The target is the ferric uptake regulation protein from Planctomycetota.

Target sequence: MGVGWTYMSSTAPQRLSLTPPAADAISGNEAFEPVCSIFRRFLTKQGLRMTTERAEVLDAVWTMDGVFEIEQLLDRLRESGHRVSRATVYRTIKHLTEAGIIQEVLLDSKTSHYQLVYGRKTQDYMMCIEDDRLIEFHSPELIALRERLCREMGLEAVGHRMLIYAVCGRARKAAGEEA

Starting minibinder sequence: HRFNPFIMYAELADLAEGDPKAERVLFEHFKELLKILDLHRNDKDGSKKEEIVRKGREAYDRAMRRLDELGVKDEEFREVFRRRMGEFIEEVRR

Here is the predicted structure of the unmutated complex.
Amino acid sequence: MGVGWTYMSSTAPQRLSLTPPAADAISGNEAFEPVCSIFRRFLTKQGLRMTTERAEVLDAVWTMDGVFEIEQLLDRLRESGHRVSRATVYRTIKHLTEAGIIQEVLLDSKTSHYQLVYGRKTQDYMMCIEDDRLIEFHSPELIALRERLCREMGLEAVGHRMLIYAVCGRARKAAGEEA
Amino acid sequence: HRFNPFIMYAELADLAEGDPKAERVLFEHFKELLKILDLHRNDKDGSKKEEIVRKGREAYDRAMRRLDELGVKDEEFREVFRRRMGEFIEEVRR
């Protein structure tokens, strides 16, 4: 199949619909109780409970803007005066990921990145690989495509991840307007 | 030590498990408390300390009245609720 043919000639829009990140303050507060309940149930299934250290990590994650690295989270915890060990932070991040409260953002960097996802609109990403600029977006067209492809395979979609790798300025070059 | 809404909620939710009236008061309180906490965390110069303390005390008093109205008599739930809200007020005044 011609790789670009279907997207260019049938259903793909001429450009993606880009939206800013969801309004975190409104959705964040409404997501508070569900996040607490999900994490409490997850911990109980593991034979664990909400500890002060776990709560400190979760609160720091809760207040992070957008995508973050573990080192940024550690800096946030130090700024708040908490002395949570690096090992505890990694374990708690693993638990939050497994519980579906945060997700790993797959980037080309050597460093893992994470974001809080429960109670938020699904966000997808574009990365300009020349300057590492990360652009968040949401595309109803991608959702519709996901649903159609899953339906054609006899499946029901429960999620997806998309990271588009791009070079800066190539969209103009691809249109034949610049060198 | 900084006030943490997740540990307060977890403790109270554990105590309220199986008591939908206590759970309702806890949920109602946290909708209000999170807004007060945002105000506190954004008050970098401390100019709103007295406003935040007043709002926190009023929220606590409302929660206790709601427990009375609904007939919730769980003394451990009330004691933890009081202690954690006291920690919040103390942090704001620091």

All structures and effects described here come from a structural model, so they are plausible predictions that no experiment has verified.

If F30Y, at a binder residue resting against target Phe32, were the only difference from the starting design, would predicted binding remain the same?

Result: No, it would fall sharply, with no reliable pose. The added hydroxyl may be hard to accommodate on a nonpolar surface. The starting design remains the parent, the best design so far, on which each candidate is built.

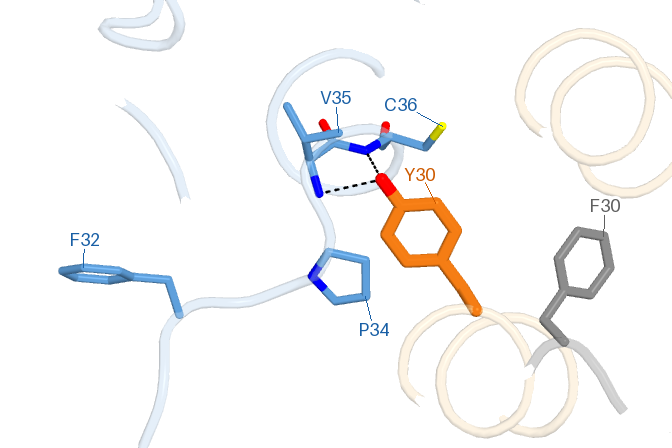
F30Y near target Phe32 and Cys36, with the old side chain gray, the new one orange and target residues blue. These views use one predicted model apiece and draw its polar contacts as dashes; the description keeps to bonds found in a majority of the models.

What does R41T, which replaces an arginine salt-bridged to target Asp59, do to predicted affinity?

Result: It lowers it greatly, and the model cannot place the binder confidently. Threonine is uncharged and probably too short to reach this part of the target.

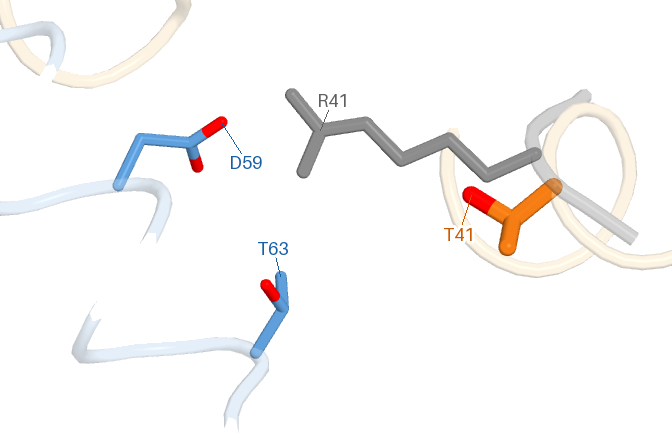
R41T, overlaid on the parent's pose, near target Asp59 and Thr63.

Binder Asn4 touches target Ala55 and hydrogen-bonds to its backbone, while Pro5 lies against target Phe32. Does N4F/P5F leave predicted affinity intact?

Result: No, it drops steeply. Phenylalanine's side chain cannot make that hydrogen bond, and losing proline may disturb the start of the first helix. Either mutation could be responsible.

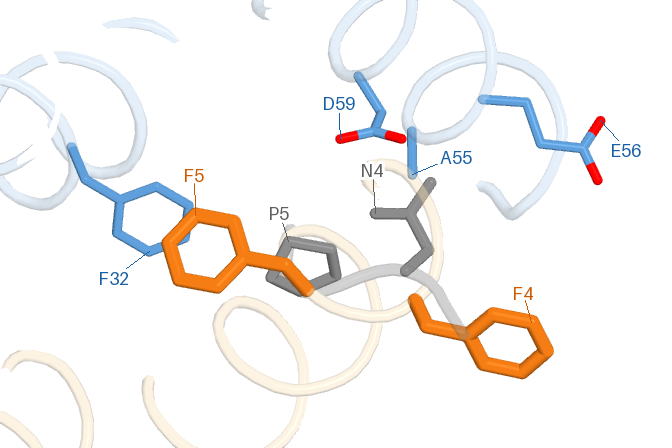
N4F/P5F, overlaid on the parent's pose, near target Phe32 and Ala55.

Binder Ala13 sits against target Arg40, and Arg41 pairs with target Asp59. Would A13V/R41E be expected to bind less well than the parent?

Result: Yes, much weaker binding is predicted. Glutamate would face a like charge at Asp59, and branched valine could crowd Arg40, but the two effects cannot be separated.

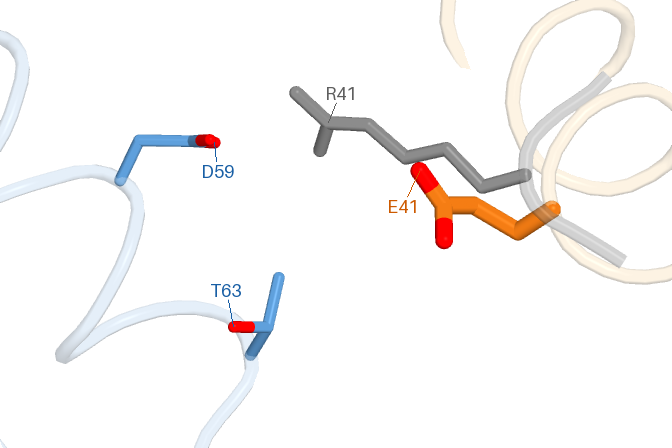
R41E, overlaid on the parent's pose, near target Asp59 and Thr63.

Binder Tyr9 covers target Phe32, Glu33 and Cys36 and hydrogen-bonds to Glu33. If Y9Q were the only change, would predicted binding hold?

Result: No, it would decrease greatly, leaving the pose uncertain. Glutamine can still form hydrogen bonds, so the broad aromatic face is probably what is missed.

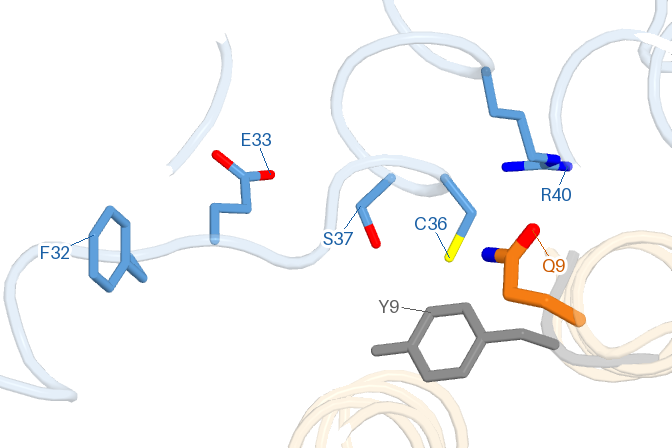
Y9Q near target Phe32, Glu33 and Cys36.

Binder Phe6 nestles among target Phe32, Cys36, Leu58, Asp59 and Trp62. What does F6A do to predicted affinity?

Result: It lowers it drastically, and no convincing complex emerges. A methyl group likely leaves this largely hydrophobic pocket unfilled.

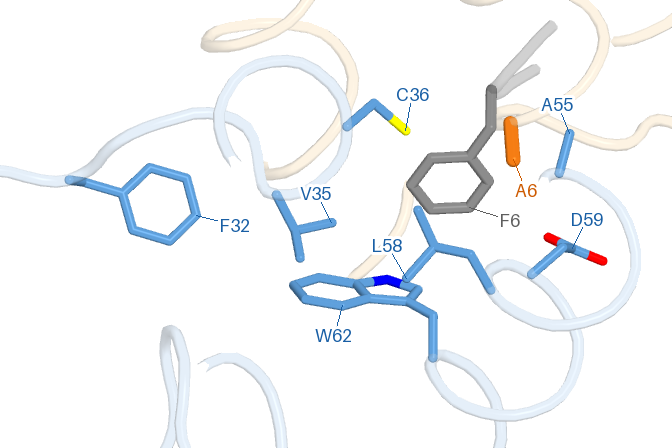
F6A near target Phe32, Cys36, Leu58 and Trp62.

Does F6N, which puts an amide into that same pocket in place of the ring, leave predicted affinity intact?

Result: No, it again falls sharply. Asparagine is larger than alanine but presumably still too small, and burying its polar group is costly.

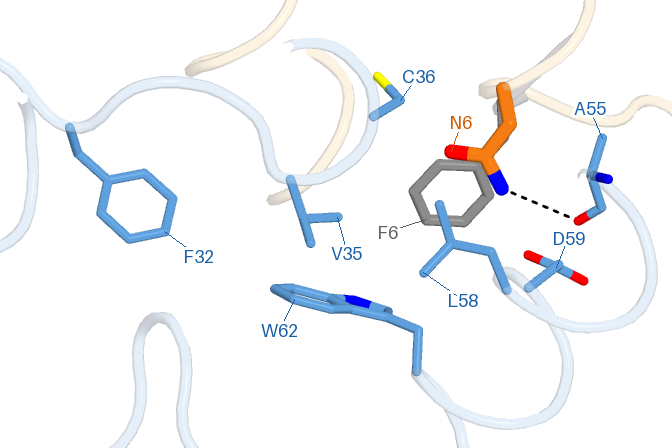
F6N near target Cys36, Leu58, Asp59 and Trp62.

Neither His1 nor Lys31 of the binder touches the target consistently. Would H1S/K31L be expected to bind less well than the parent?

Result: No, better binding is predicted, and this candidate becomes the parent. Neither new residue makes a steady contact, but others adjust. Binder Glu17 gains a salt bridge to target Arg40, Phe6 reaches target Ala55, and Arg2 trades its salt bridge with target Asp59 for contact with target His82. The benefit seems indirect and cannot be assigned to either mutation alone.

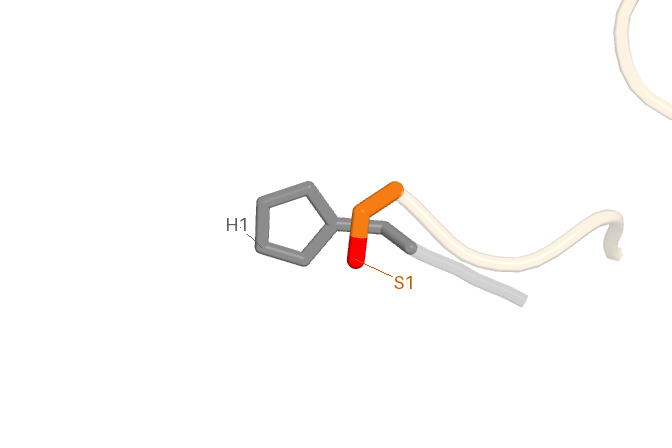
H1S, with no target residue close enough to be drawn.

Binder Lys21, in the second helix, also has no steady target contact. If K21E were the only difference from the new parent, would predicted binding remain the same?

Result: No, it would decrease greatly. The contacts do not explain this, though reversing a charge might unsettle the binder's own fold.

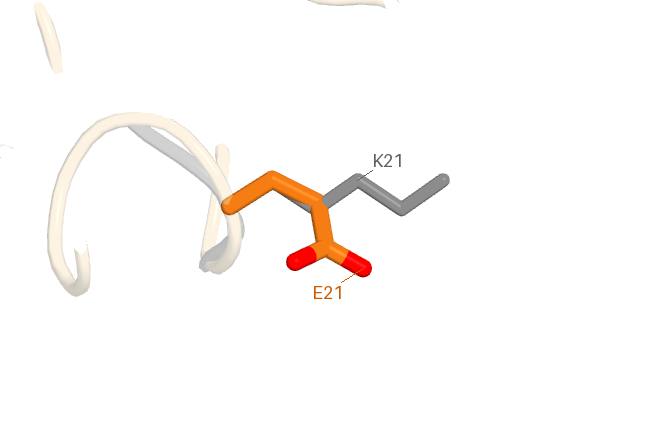
K21E, overlaid on the parent's pose, with no target residue close enough to be drawn.

Binder Ala13 rests on target Arg40, and Lys35 just grazes target Asn29. What does A13L/K35R do to predicted affinity?

Result: It lowers it substantially, with no dependable pose. Both candidates that enlarge Ala13 fare badly, suggesting little room beside Arg40, but each carries a second mutation.

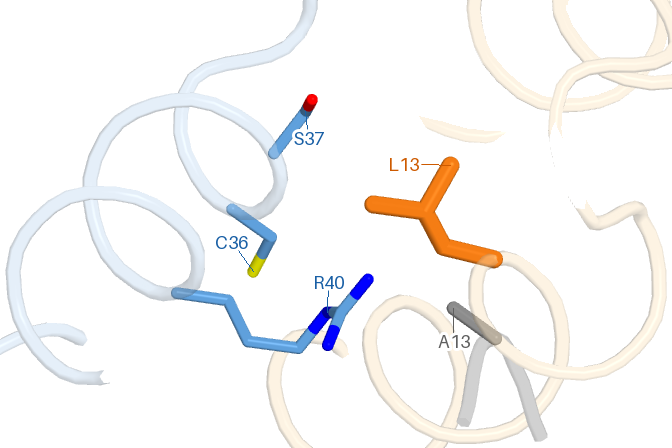
A13L near target Cys36, Ser37 and Arg40.

Binder Glu17 forms a salt bridge with target Arg40, and Phe27 leans on target Glu33. Does E17R/F27L leave predicted affinity intact?

Result: No, it drops a long way. Arginine would probably repel Arg40, and leucine offers Glu33 less surface to pack against. Either or both may matter.

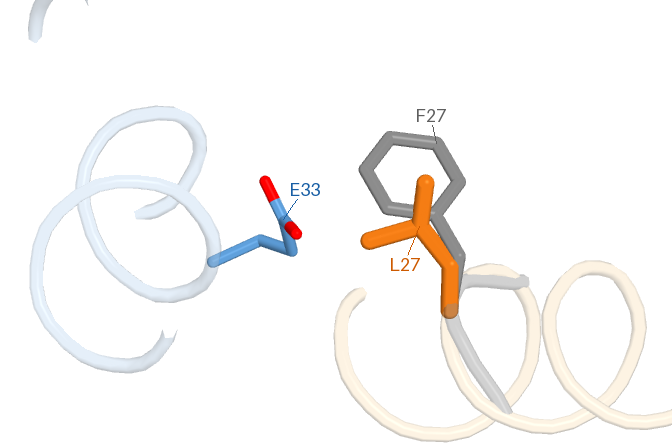
F27L, overlaid on the parent's pose, near target Glu33.

Binder Ile7 contacts target Met50, Thr51 and Ala55, while Asp38 hydrogen-bonds to target Asn29. Would I7L/D38L be expected to bind less well than the parent?

Result: Yes, far weaker binding is predicted. Leucine at 38 cannot keep the hydrogen bond, and leucine at 7 changes the shape of a packed side chain. This candidate alone cannot tell them apart.

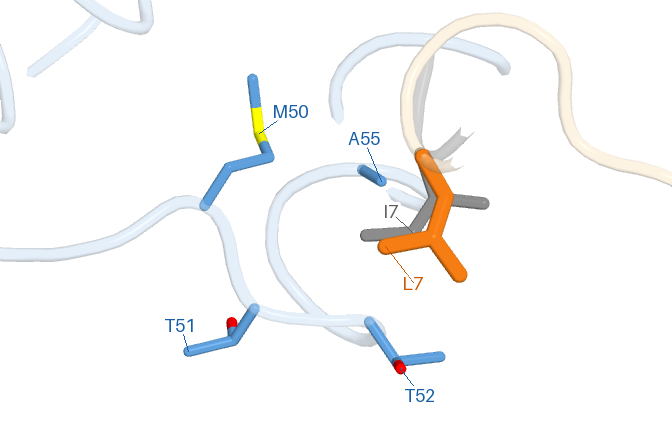
I7L, from I7L/D38L, near target Met50, Thr51, Thr52 and Ala55.

If I7L, at that same Met50, Thr51 and Ala55 patch, were the only mutation, would predicted binding remain the same?

Result: Yes, roughly, and the parent is kept. Leu7 settles against target Thr52 instead, and binder Phe6 loses touch with Ala55. The patch apparently accepts either isomer, which points to D38L, alone or in combination, as the cause of the previous loss.

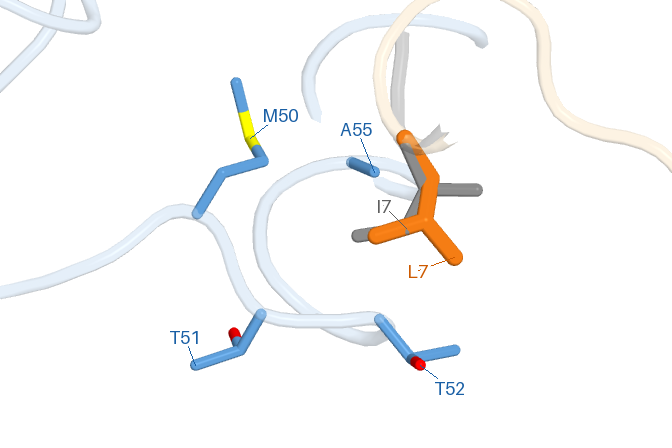
I7L alone near target Met50, Thr51, Thr52 and Ala55.

Binder Pro5 touches target Phe32, and Phe6 fills the pocket lined by target Phe32, Cys36, Ala55, Leu58, Asp59 and Trp62. What does P5N/F6Q do to predicted affinity?

Result: It lowers it severely. This fits the apparent need for a large nonpolar group at position 6, although losing the proline may contribute.

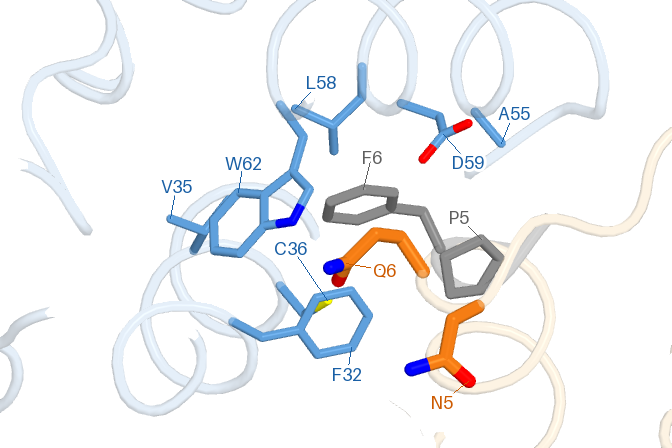
P5N/F6Q, overlaid on the parent's pose, near target Phe32, Leu58 and Trp62.

Binder Phe30 still rests against target Phe32. Does F30M leave predicted affinity intact?

Result: No, it actually increases, and this candidate becomes the parent. The pose shifts, with Met30 lying against target Pro34 and Cys36. Binder Phe6 adds contact with target Val35, Tyr9 with Ser37, and Asn4 with Asp59. Meanwhile, binder Arg2 leaves target His82, Pro5 leaves Phe32, and Asn4 stops packing against Ala55. Flexible, nonpolar methionine may let the helices seat more snugly than the rigid ring of phenylalanine or tyrosine allows.

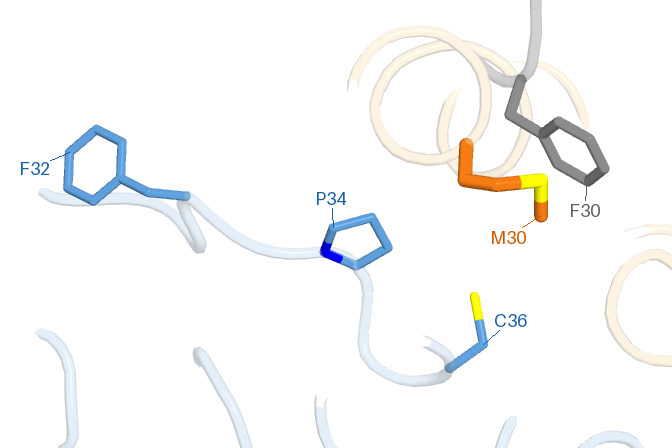
F30M near target Phe32, Pro34 and Cys36.

Binder Asp38 now only brushes target Trp62, and Arg78, in the fourth helix, makes no steady target contact. Would D38A/R78Y be expected to bind less well than the parent?

Result: Yes, much weaker binding is predicted, and the parent stands. Such sparse contacts do not explain the loss. Both candidates that replace Asp38 do poorly, but neither isolates it.

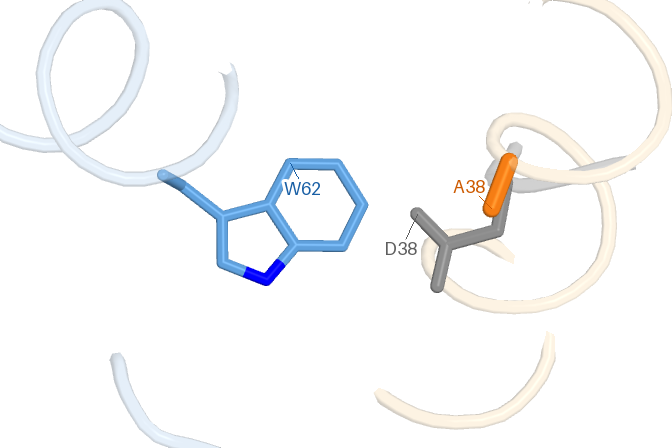
D38A, overlaid on the parent's pose, near target Trp62.

The best design overall carries H1S/K31L/F30M. It has a confidently modelled interface and is predicted to bind far better than the starting design.

Final sequence: SRFNPFIMYAELADLAEGDPKAERVLFEHMLELLKILDLHRNDKDGSKKEEIVRKGREAYDRAMRRLDELGVKDEEFREVFRRRMGEFIEEVRR

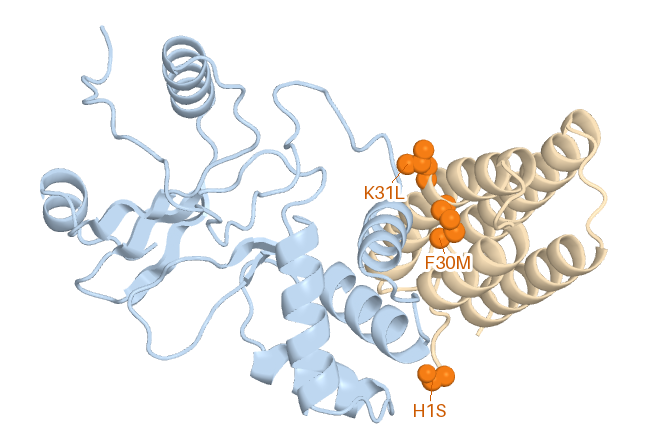
The final complex, with the target pale blue, the binder pale orange and the side chains that differ from the start as orange spheres.

The predictions favor a hydrophobic center on the binder's first two helices. Position 6 wants a large nonpolar side chain, here phenylalanine, among target Val35, Cys36, Ala55, Leu58 and Trp62. Position 9 favors an aromatic ring, which ends up across target Cys36, Ser37, Arg40 and Met50. Position 30 does best with methionine, and position 7 accepts isoleucine or leucine. Binder Phe27, Leu31, Leu34 and Leu37 extend the packing over target Phe32 to Pro34 and Trp62.

Around this center, the modelled complex pairs binder Asp14 and Glu17 with target Arg40 and Arg49, and Asn4 hydrogen-bonds to the backbone of target Ala55. Position 41 favors arginine over threonine, and in the final pose it lies along target Trp62 and Thr63.

The predictions argue against small or polar residues at 6, glutamine at 9, tyrosine at 30 and glutamate at 21. On the weaker evidence of paired mutations, they also discourage enlarging Ala13, reversing the charge at 17 or 41, and replacing Asn4, Pro5 or Asp38.